Changing a nanobody's side chains against a gamma-butyrobetaine hydroxylase-like domain

The target is a gamma-butyrobetaine hydroxylase-like N-terminal domain-containing protein: MTTSTPNVTDLKLKRKSRILEISFDNGEQYQLTCEMLRVYSPSAEVHGHGNPKLVTHKKNVNITRIEPVGNYAVKIVFDDGHDTGLFSWQVLYDLATHQVELWEKYLARLRAEKASREPLIAMNIKYN

The starting binder is this nanobody, numbered sequentially along its chain: EVQLVESGGGLVQAGGSLRLSCVASGITSPGFLMAWYRQPPGNERDWVATINGRSTTYADSVKGRFTVSRDNAKNTLYLQMNSLEPEDTATYYCWDLLENIWGQGTLVTVSS

The two are predicted to dock like this:
């Protein structure tokens, strides 16, 4: 029997560590960082016009809400206001099983574009 | 500061076995996702194996011969390498995804 996407059976959000723990019906369990999910969110904002947009400054992003969509996906709402990503079981499984590879590529792209994962510094600029 | 230190490399005959260790020190957050990479002489660094939660994945070239495991009490990641082939000759590195740090590497030489 060749591959079919296993179904998600449990999602556990570990808010302090910013980790989503995902259990699948094939007995596998993975942990994905909230940053990974945000950076690779399957939304028009991230995927643009065929060249994926480099998402930056999301090191400390967290998930505020997870909403079921049908029997095949969840919508994940992040604390930066991003809520347009529909994470199907296939997307979640692909991210979970390739997380190291994808993360390495993301870090390499940040380095190549001289971009940063660090949150933007909040400062008050006053004009006279 | 978080540091990763690999050990257990050395010279071994083809068909032999080695166990590599990667000890993490100074961890301020849980090391939940770790991987082994290897860099053969004169080549780029290649992915070998990953441990994530209770799940493990392997490159096709090592599947069935290598086993990754972790002892969380000792903050140590292991790579058990069996049925070694000359093509497994490389410097082996561990990587912690969350901290984005690499160890210094441990050399494995497999002679025919």
């Amino acid at each position: 029997m060749t591959t079919s996407t296993p179904n998600v059976t449990d999602l556990k959000l570990k808010r302090k560590s910013r980790i989503l723990e995902i259990s699948f019906d094939n007995g596998e369990q993975y942990q994905l960082t909230c940053e990974m999910l945000r950076v690779y969110s399957p939304s028009a904002e991230v995927h643009g016009h065929g060249n994926p947009k480099l998402v930056t400054h999301k090191k400390n992003v967290n998930i505020t809400r997870i909403e079921p969509v049908g029997n095949y996906a969840v919508k994940i709402v992040f604390d930066d206001g991003h809520d347009t990503g529909l994470f199907s079981w296939q997307v979640l499984y692909d991210l979970a099983t390739h997380q190291v590879e994808l993360w390495e590529k993301y870090l390499a792209r940040l380095r190549a574009e001289k971009a940063s994962r660090e949150p933007l510094i909040a400062m008050n600029i006053k004009y006279n | 500061e978080v540091q990763l230190v690999e050990s257990g490399g050395g010279l071994v005959q083809a068909g032999g076995s080695l166990r590599l260790s990667c000890v993490a020190s100074g961890i301020t957050s849980p090391g939940f996702l770790m991987a082994w990479y290897r860099q053969p002489p004169g080549n780029e660094r290649d992915w070998v194996a990953t441990i994530n939660g209770r799940s493990t994945t392997y490159a096709d070239s090592v599947k069935g011969r290598f086993t990754v495991s972790r002892d969380n009490a000792k903050n140590t990641l292991y790579l058990q390498m069996n049925s070694l082939e000359p093509e497994d000759t490389a410097t082996y590195y561990c990587w912690d995804l969350l901290e984005n740090i690499w160890g210094q590497g441990t050399l494995v030489t497999v002679s025919s």

All structures and binding effects described here are computed, not measured.

The first mutant is N52T/G53T, in CDR2. Binder Asn52 packs against target Tyr30 and Gln31 and hydrogen bonds to the Gln31 backbone, while binder Gly53 grazes target Gln29. Set against the starting design, our baseline, the mutant's predicted affinity comes out far behind. No reliable pose emerges. Two branched side chains may crowd the loop where it meets the target's strand, though their effects cannot be separated here.

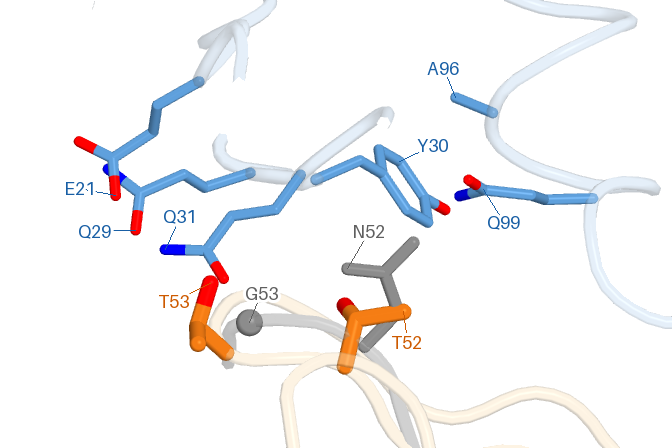
N52T/G53T overlaid on the earlier pose near target Gln29, Tyr30 and Gln31, with old side chains gray, new ones orange and target residues blue. In every panel, a dashed line is a polar contact in that particular model; the text follows the consensus of the predictions, so the two can differ.

L97Y changes a CDR3 leucine that rests on Gln99, Val100 and Trp103 of a target helix. The mutant's engagement with the target likely intensifies, and it becomes the baseline. Tyrosine touches the same three residues, and its flat ring may suit this surface better than a branched chain does. Elsewhere, binder Phe32 gains contact with target Leu32, while binder Tyr37 and Thr50 lose some packing on the helix and binder Arg54 loses a hydrogen bond to target Gln29.

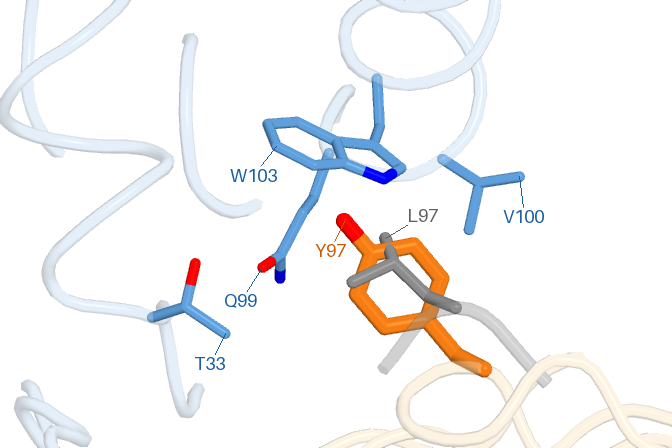
L97Y with target Gln99, Val100 and Trp103.

G31T/F32W alters CDR1. Binder Gly31 only brushes target Gln31, but binder Phe32 lies against target Ile19, Gln31, Leu32 and Thr33, with a hydrogen bond from its backbone to Gln31. In the prediction, the changes leave the binder's hold far looser than the baseline's. The complex has no dependable pose. Tryptophan may be too big for this well-surrounded site, or the loop may need glycine's flexibility.

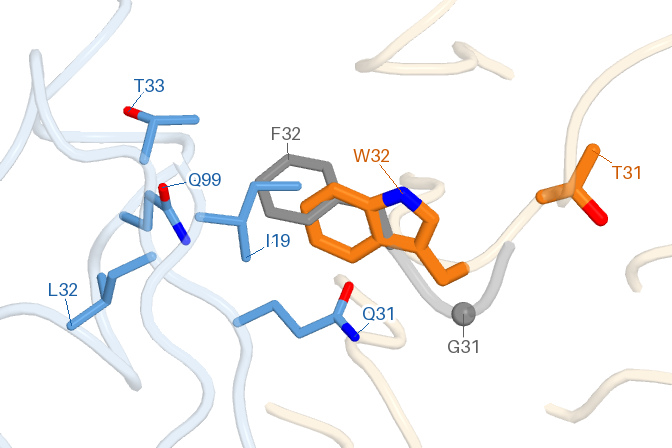
G31T/F32W with target Ile19, Gln31, Leu32 and Thr33.

L98A shortens a CDR3 residue that makes only glancing contact with target Thr33. Predicted affinity falls far behind the baseline, and the binder cannot be placed with confidence. So faint a contact does not explain so large a loss; perhaps a long side chain here supports the loop.

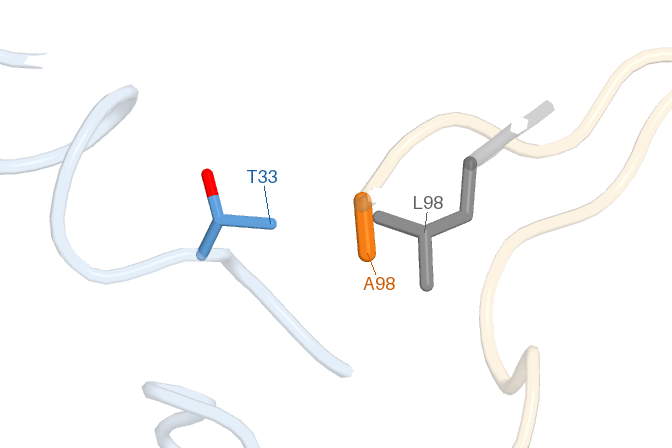
L98A with target Thr33.

N52S changes binder Asn52 alone, the residue that packs on target Tyr30 and Gln31 and bonds to the latter's backbone. Engagement likely fades sharply relative to the baseline, and no trustworthy pose is found. Serine can form hydrogen bonds too, but it is probably too short to stand in for the asparagine amide.

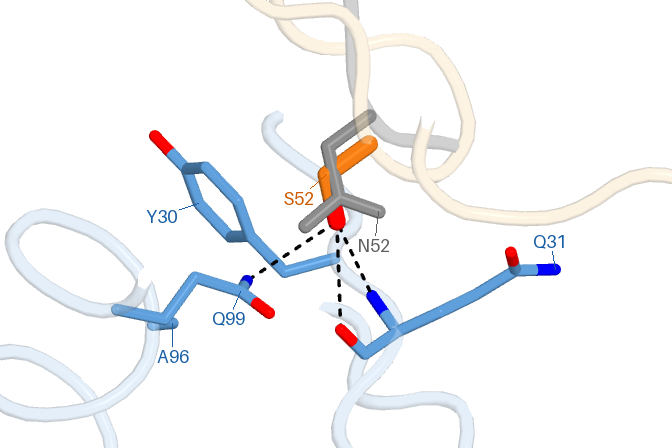
N52S with target Tyr30 and Gln31.

L33I swaps a CDR1 leucine, which sits against target Val100, for its isomer. This leaves the modelled hold looser than the baseline's. Isoleucine keeps Val100 and also reaches target Gln99, so lost contact is not the explanation. Branching next to the backbone may fit the position less comfortably.

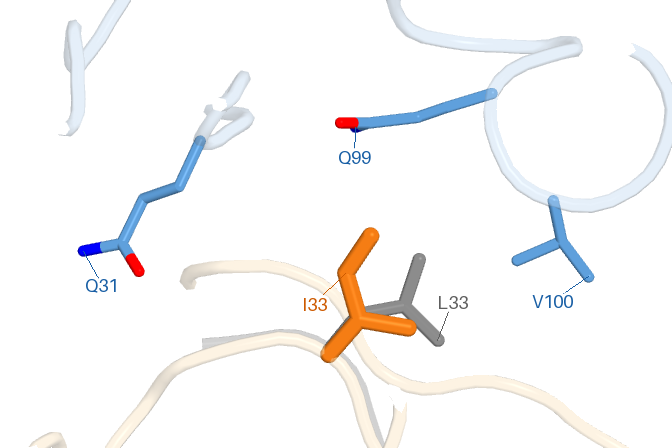
L33I with target Gln99 and Val100.

N52T now appears by itself, again replacing the binder amide that lies on target Tyr30 and Gln31. Its computed affinity comes out behind the baseline. The nanobody adopts a different pose, with its Thr52 against target Val91. Together with the serine result, this suggests that a short hydroxyl side chain cannot anchor CDR2 to the strand as asparagine does.

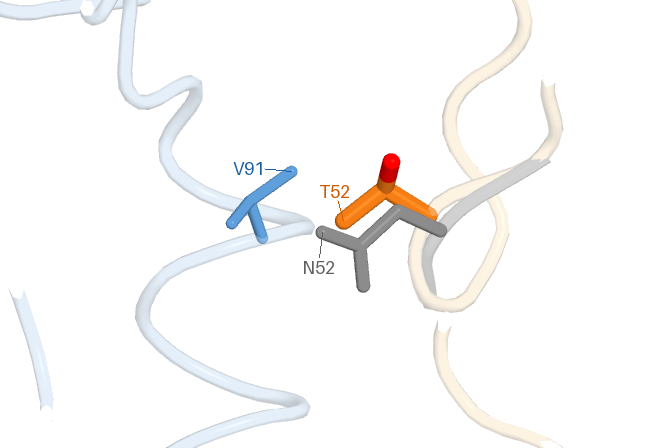
N52T with target Val91, the earlier binder overlaid on the mutant's pose.

L98R/E99S changes two CDR3 neighbors: binder Leu98, which skims target Thr33, and binder Glu99, which has no lasting target contact. Engagement likely intensifies, and this mutant takes over as the baseline. Binder Arg98 hydrogen bonds to the backbone of target Ser17 and packs on target Ile19, although it also comes near the positive charge of target Arg18. Binder Ser99 makes no steady contact, and binder Phe32 picks up target Gln99. Arginine's reach is a plausible source of the gain, but removing the glutamate could also contribute.

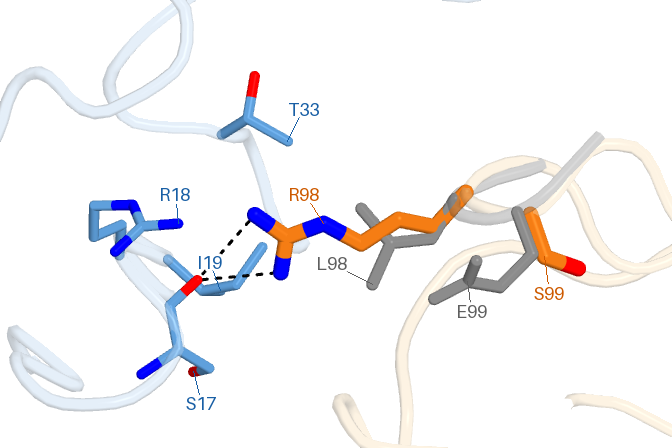
L98R/E99S with target Ser17, Arg18, Ile19 and Thr33.

S29E/L33M pairs two CDR1 changes. Binder Ser29 lightly touches target Ser17 and Ile19, and binder Leu33 packs on target Val100. The pair leaves the predicted hold much looser than the baseline's. Yet binder Glu29 forms a salt bridge with target Lys14, hydrogen bonds to Ser17 and packs on Ser17 and Ile19, while binder Met33 touches target Gln99 and Val100. The one contact lost is between binder Phe32 and target Gln99. The contacts do not account for the drop, though stripping water from a charged group can cost more than a salt bridge returns.

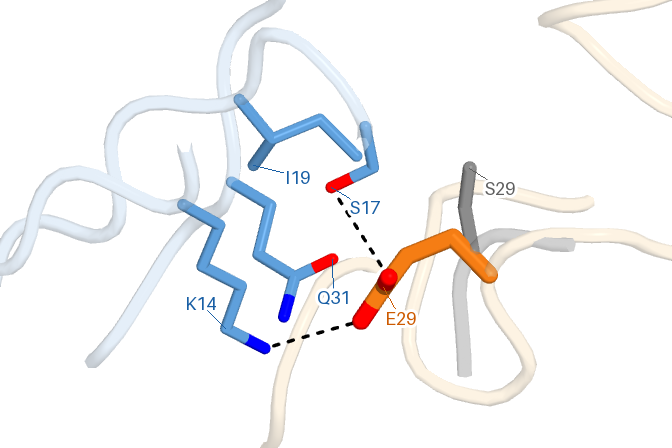
The S29E change with target Lys14, Ser17 and Ile19.

P30S replaces a CDR1 proline that has only fleeting contact with target Lys14 and Gln31. Expected affinity comes out behind the baseline. The serine finds no steady partner, and binder Phe32 loses both its backbone hydrogen bond to target Gln31 and its packing on target Gln99. Binder Tyr97 gains a hydrogen bond to that Gln99, evidently without making up the difference. Proline restricts the backbone, so it may hold the loop in the shape Phe32 needs.

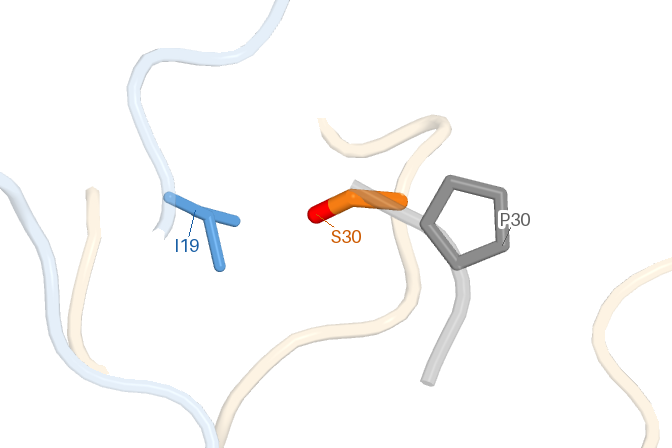
P30S with target Ile19.

R98Q removes the charge from binder Arg98, which bonds to the target Ser17 backbone, packs on Ile19 and sits close to Arg18. Compared with the baseline, engagement likely fades. Glutamine avoids the pairing of like charges but makes only marginal contact with Ser17 and Ile19. The arginine's hydrogen bond and packing therefore seem to outweigh any repulsion.

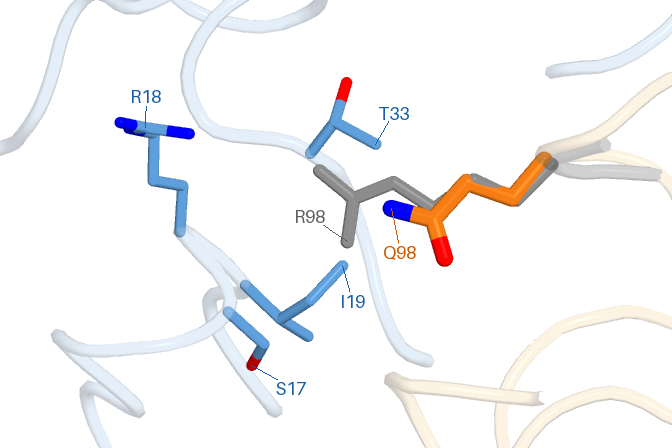
R98Q with target Ser17, Arg18 and Ile19.

Y97H puts a smaller ring in place of the binder tyrosine lying on target Gln99, Val100 and Trp103. The change leaves the predicted hold tighter, and it is carried forward as the baseline. Histidine keeps Val100 and Trp103 but gives up Gln99, so the gain does not come from added contacts. Both rings have improved on what preceded them, which suggests that this site favors a flat side chain and that a compact one fits more easily.

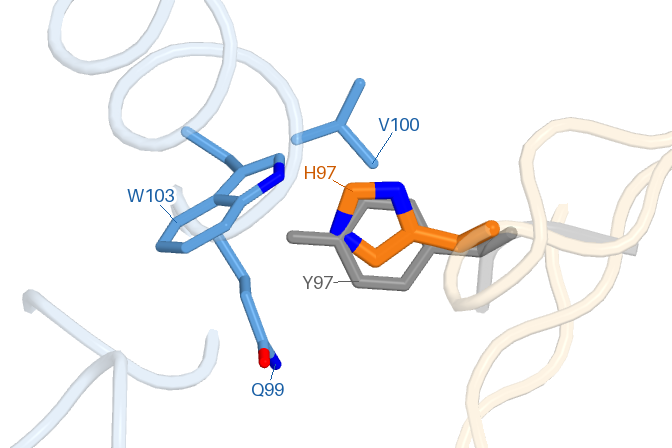
Y97H with target Gln99, Val100 and Trp103.

N52Y places a large aromatic residue where binder Asn52 meets target Tyr30 and the Gln31 backbone. Computed affinity lands far behind the baseline, with no convincing pose. The ring is probably too bulky. Since smaller replacements also lose ground, the site appears to need both the size and the hydrogen bonding geometry of asparagine.

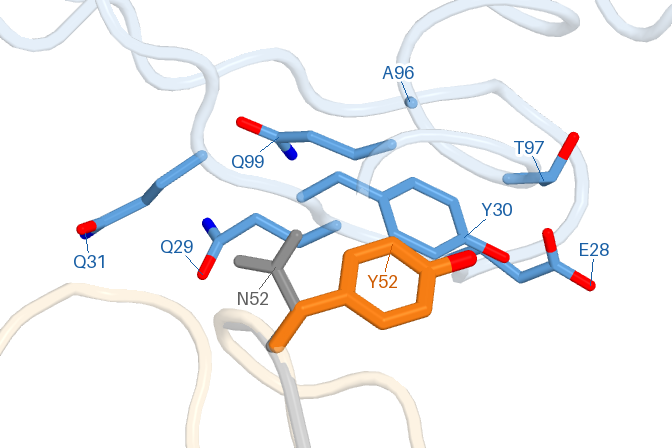
N52Y overlaid on the earlier pose near target Gln29, Tyr30 and Gln31.

W95V reduces the CDR3 tryptophan that packs on target Val100. Engagement likely fades steeply from the baseline. Valine keeps no steady contact with the target, and the effect spreads: binder Phe32 loses its bond to target Gln31 and its packing on Gln99, and binder Arg54 loses its bond to the target Gly27 backbone. The large indole may set how the whole nanobody sits.

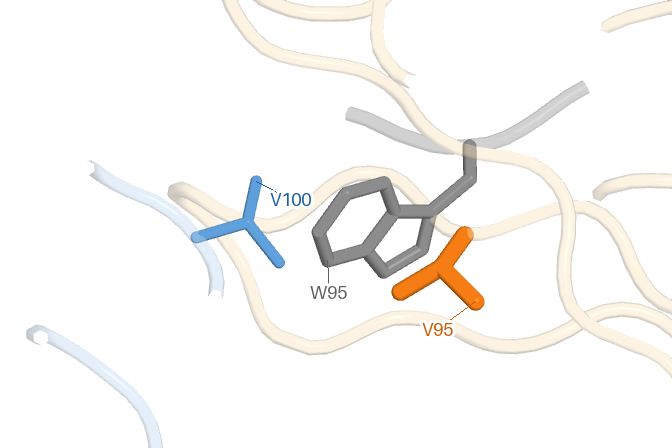
W95V with target Val100.

F32Y adds a hydroxyl to binder Phe32, which now touches target Ile19, Gln31, Leu32, Thr33 and Gln99. This leaves the modelled hold about as it was, and the baseline keeps phenylalanine. Tyrosine retains the backbone bond to target Gln31 and adds a hydrogen bond to target Gln99, but no longer packs on Leu32. The gain and the loss may roughly cancel.

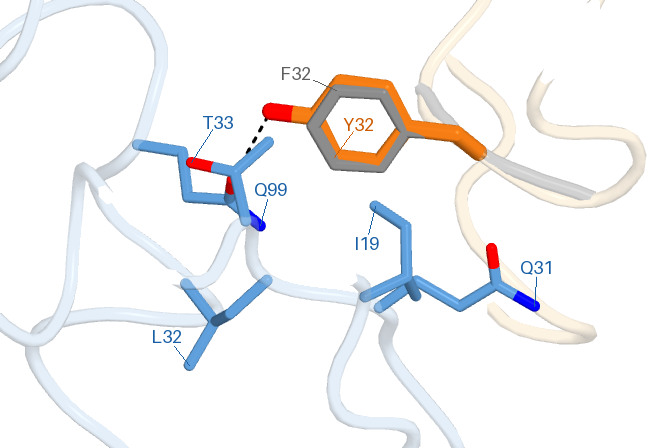
F32Y with target Ile19, Gln31, Leu32, Thr33 and Gln99.

R54F changes a CDR2 arginine that hydrogen bonds to the target Gly27 backbone, packs on target Gln29 and shares a backbone-to-backbone hydrogen bond with it. Predicted affinity comes out far behind the baseline, and the pose becomes uncertain. A phenyl ring cannot donate a hydrogen bond, so it probably leaves this polar stretch of target without a suitable partner.

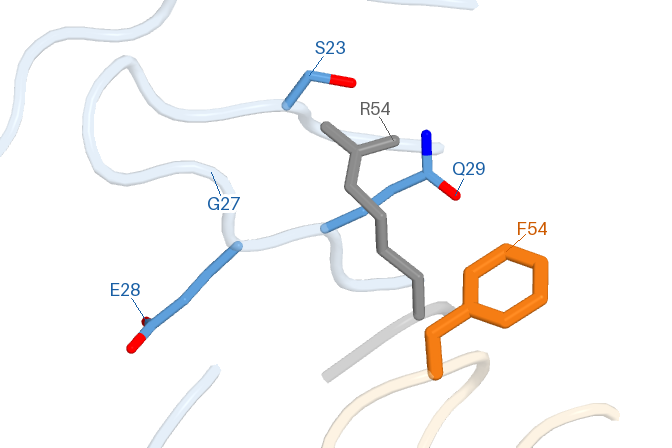
R54F with target Gly27, Glu28 and Gln29.

S29A/R54K makes two conservative changes, at binder Ser29, now packed on target Ile19, and at binder Arg54, which engages target Gly27 and Gln29. Engagement likely falls well below the baseline's, and no pose is credible. Lysine keeps the charge but lacks arginine's broad, flat hydrogen bonding group. That could matter, as could the loss of the serine hydroxyl, and this mutant cannot distinguish them.

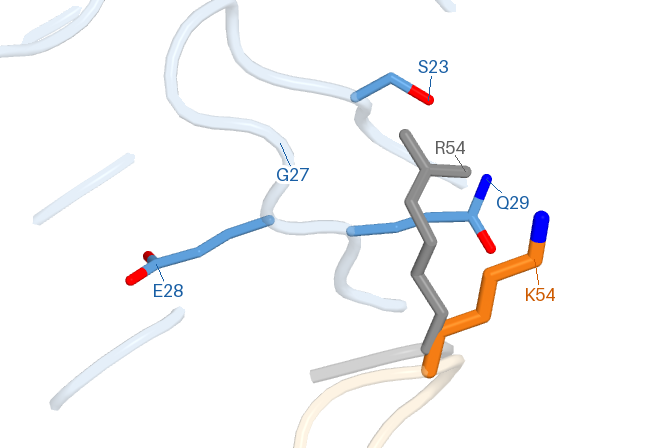
The R54K change with target Gly27, Glu28 and Gln29.

F32S/G53L shrinks binder Phe32, which spans target Ile19, Gln31, Leu32, Thr33 and Gln99, and enlarges binder Gly53, which brushes target Gln29 and Gln31. The predicted hold is far looser than the baseline's. The pose shifts, with binder Ser32 bonding to target Tyr30 and binder Leu53 packing on target Glu28. Binder Trp47 and Thr50 replace Leu33 against target Val100, while binder Asn52 loses its packing on target Gln31 and binder Arg54 its bond to target Gly27. The missing ring, added bulk in CDR2, or both could be responsible.

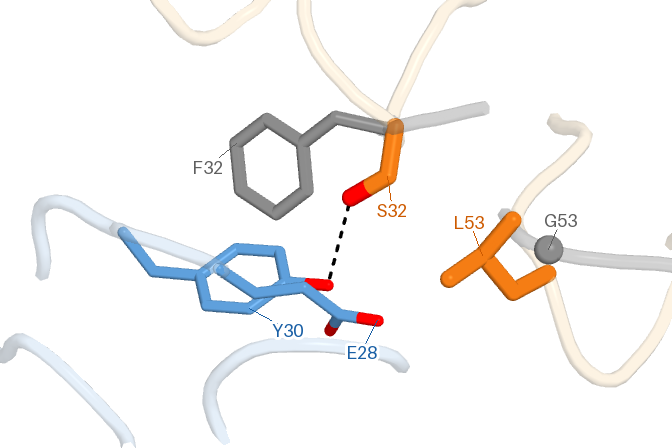
F32S/G53L with target Glu28 and Tyr30, the earlier binder overlaid on the mutant's pose.

P30L puts a hydrophobic residue in place of binder Pro30, which only grazes target Lys14 and Gln31. Expected affinity comes out far behind the baseline. Leucine makes no lasting contact, and the nanobody shifts, bringing its Tyr37 onto target Val100 and Glu104. As with serine at this position, binder Phe32 loses its bond to target Gln31 and its packing on Gln99, and binder Arg54 also loses target Gly27. A polar and a greasy replacement disturbing the same contacts points to proline's role in shaping the loop.

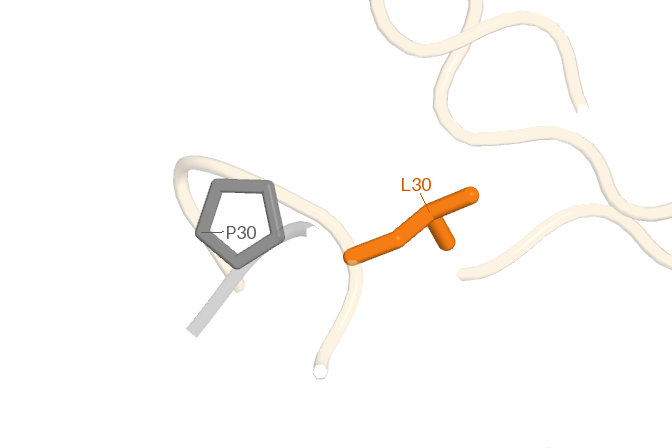
P30L, with the earlier binder overlaid on the mutant's pose.

The best design overall carries L97H/L98R/E99S relative to the start. It is predicted to bind far better than the starting nanobody, with a confidently modelled interface.

Its sequence is: EVQLVESGGGLVQAGGSLRLSCVASGITSPGFLMAWYRQPPGNERDWVATINGRSTTYADSVKGRFTVSRDNAKNTLYLQMNSLEPEDTATYYCWDHRSNIWGQGTLVTVSS

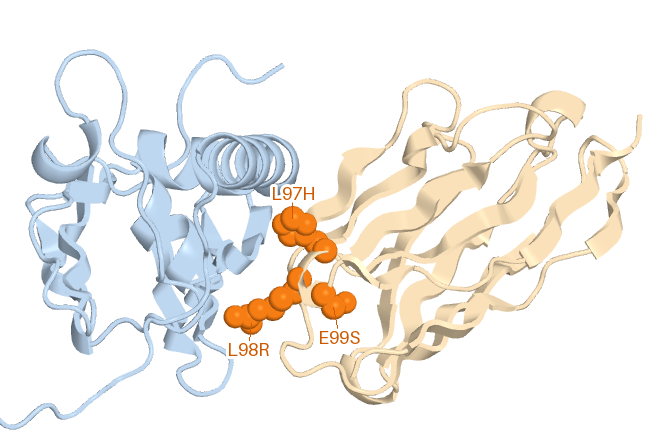
The final complex, with the target pale blue, the binder pale orange and side chains that differ from the start as orange spheres.

The predictions favor a binder that joins the target's strand around Gln29 to Gln31 with its helix around Val100. Along the strand, they favor asparagine at binder position 52 and arginine at 54, both hydrogen bonding to target backbone, with binder Ser55 pairing with target Gln29. Between strand and helix, they favor phenylalanine or tyrosine at binder position 32, apparently positioned by binder Pro30. Against target Val100, they favor binder Leu33, the bulk of Trp95 and a compact ring such as histidine at 97, which also meets target Trp103. At binder position 98, they favor an arginine long enough to reach target Ser17 and Ile19, even with target Arg18 nearby.

The predictions argue against replacing binder Pro30, Asn52 or Arg54, shortening the side chains at 95 or 98, or putting isoleucine at 33. Replacing binder Ser29, Gly31 or Gly53 also looks risky, though the evidence comes only from paired changes. Extra contacts alone are a poor guide, since several mutants gain them without any predicted improvement in binding.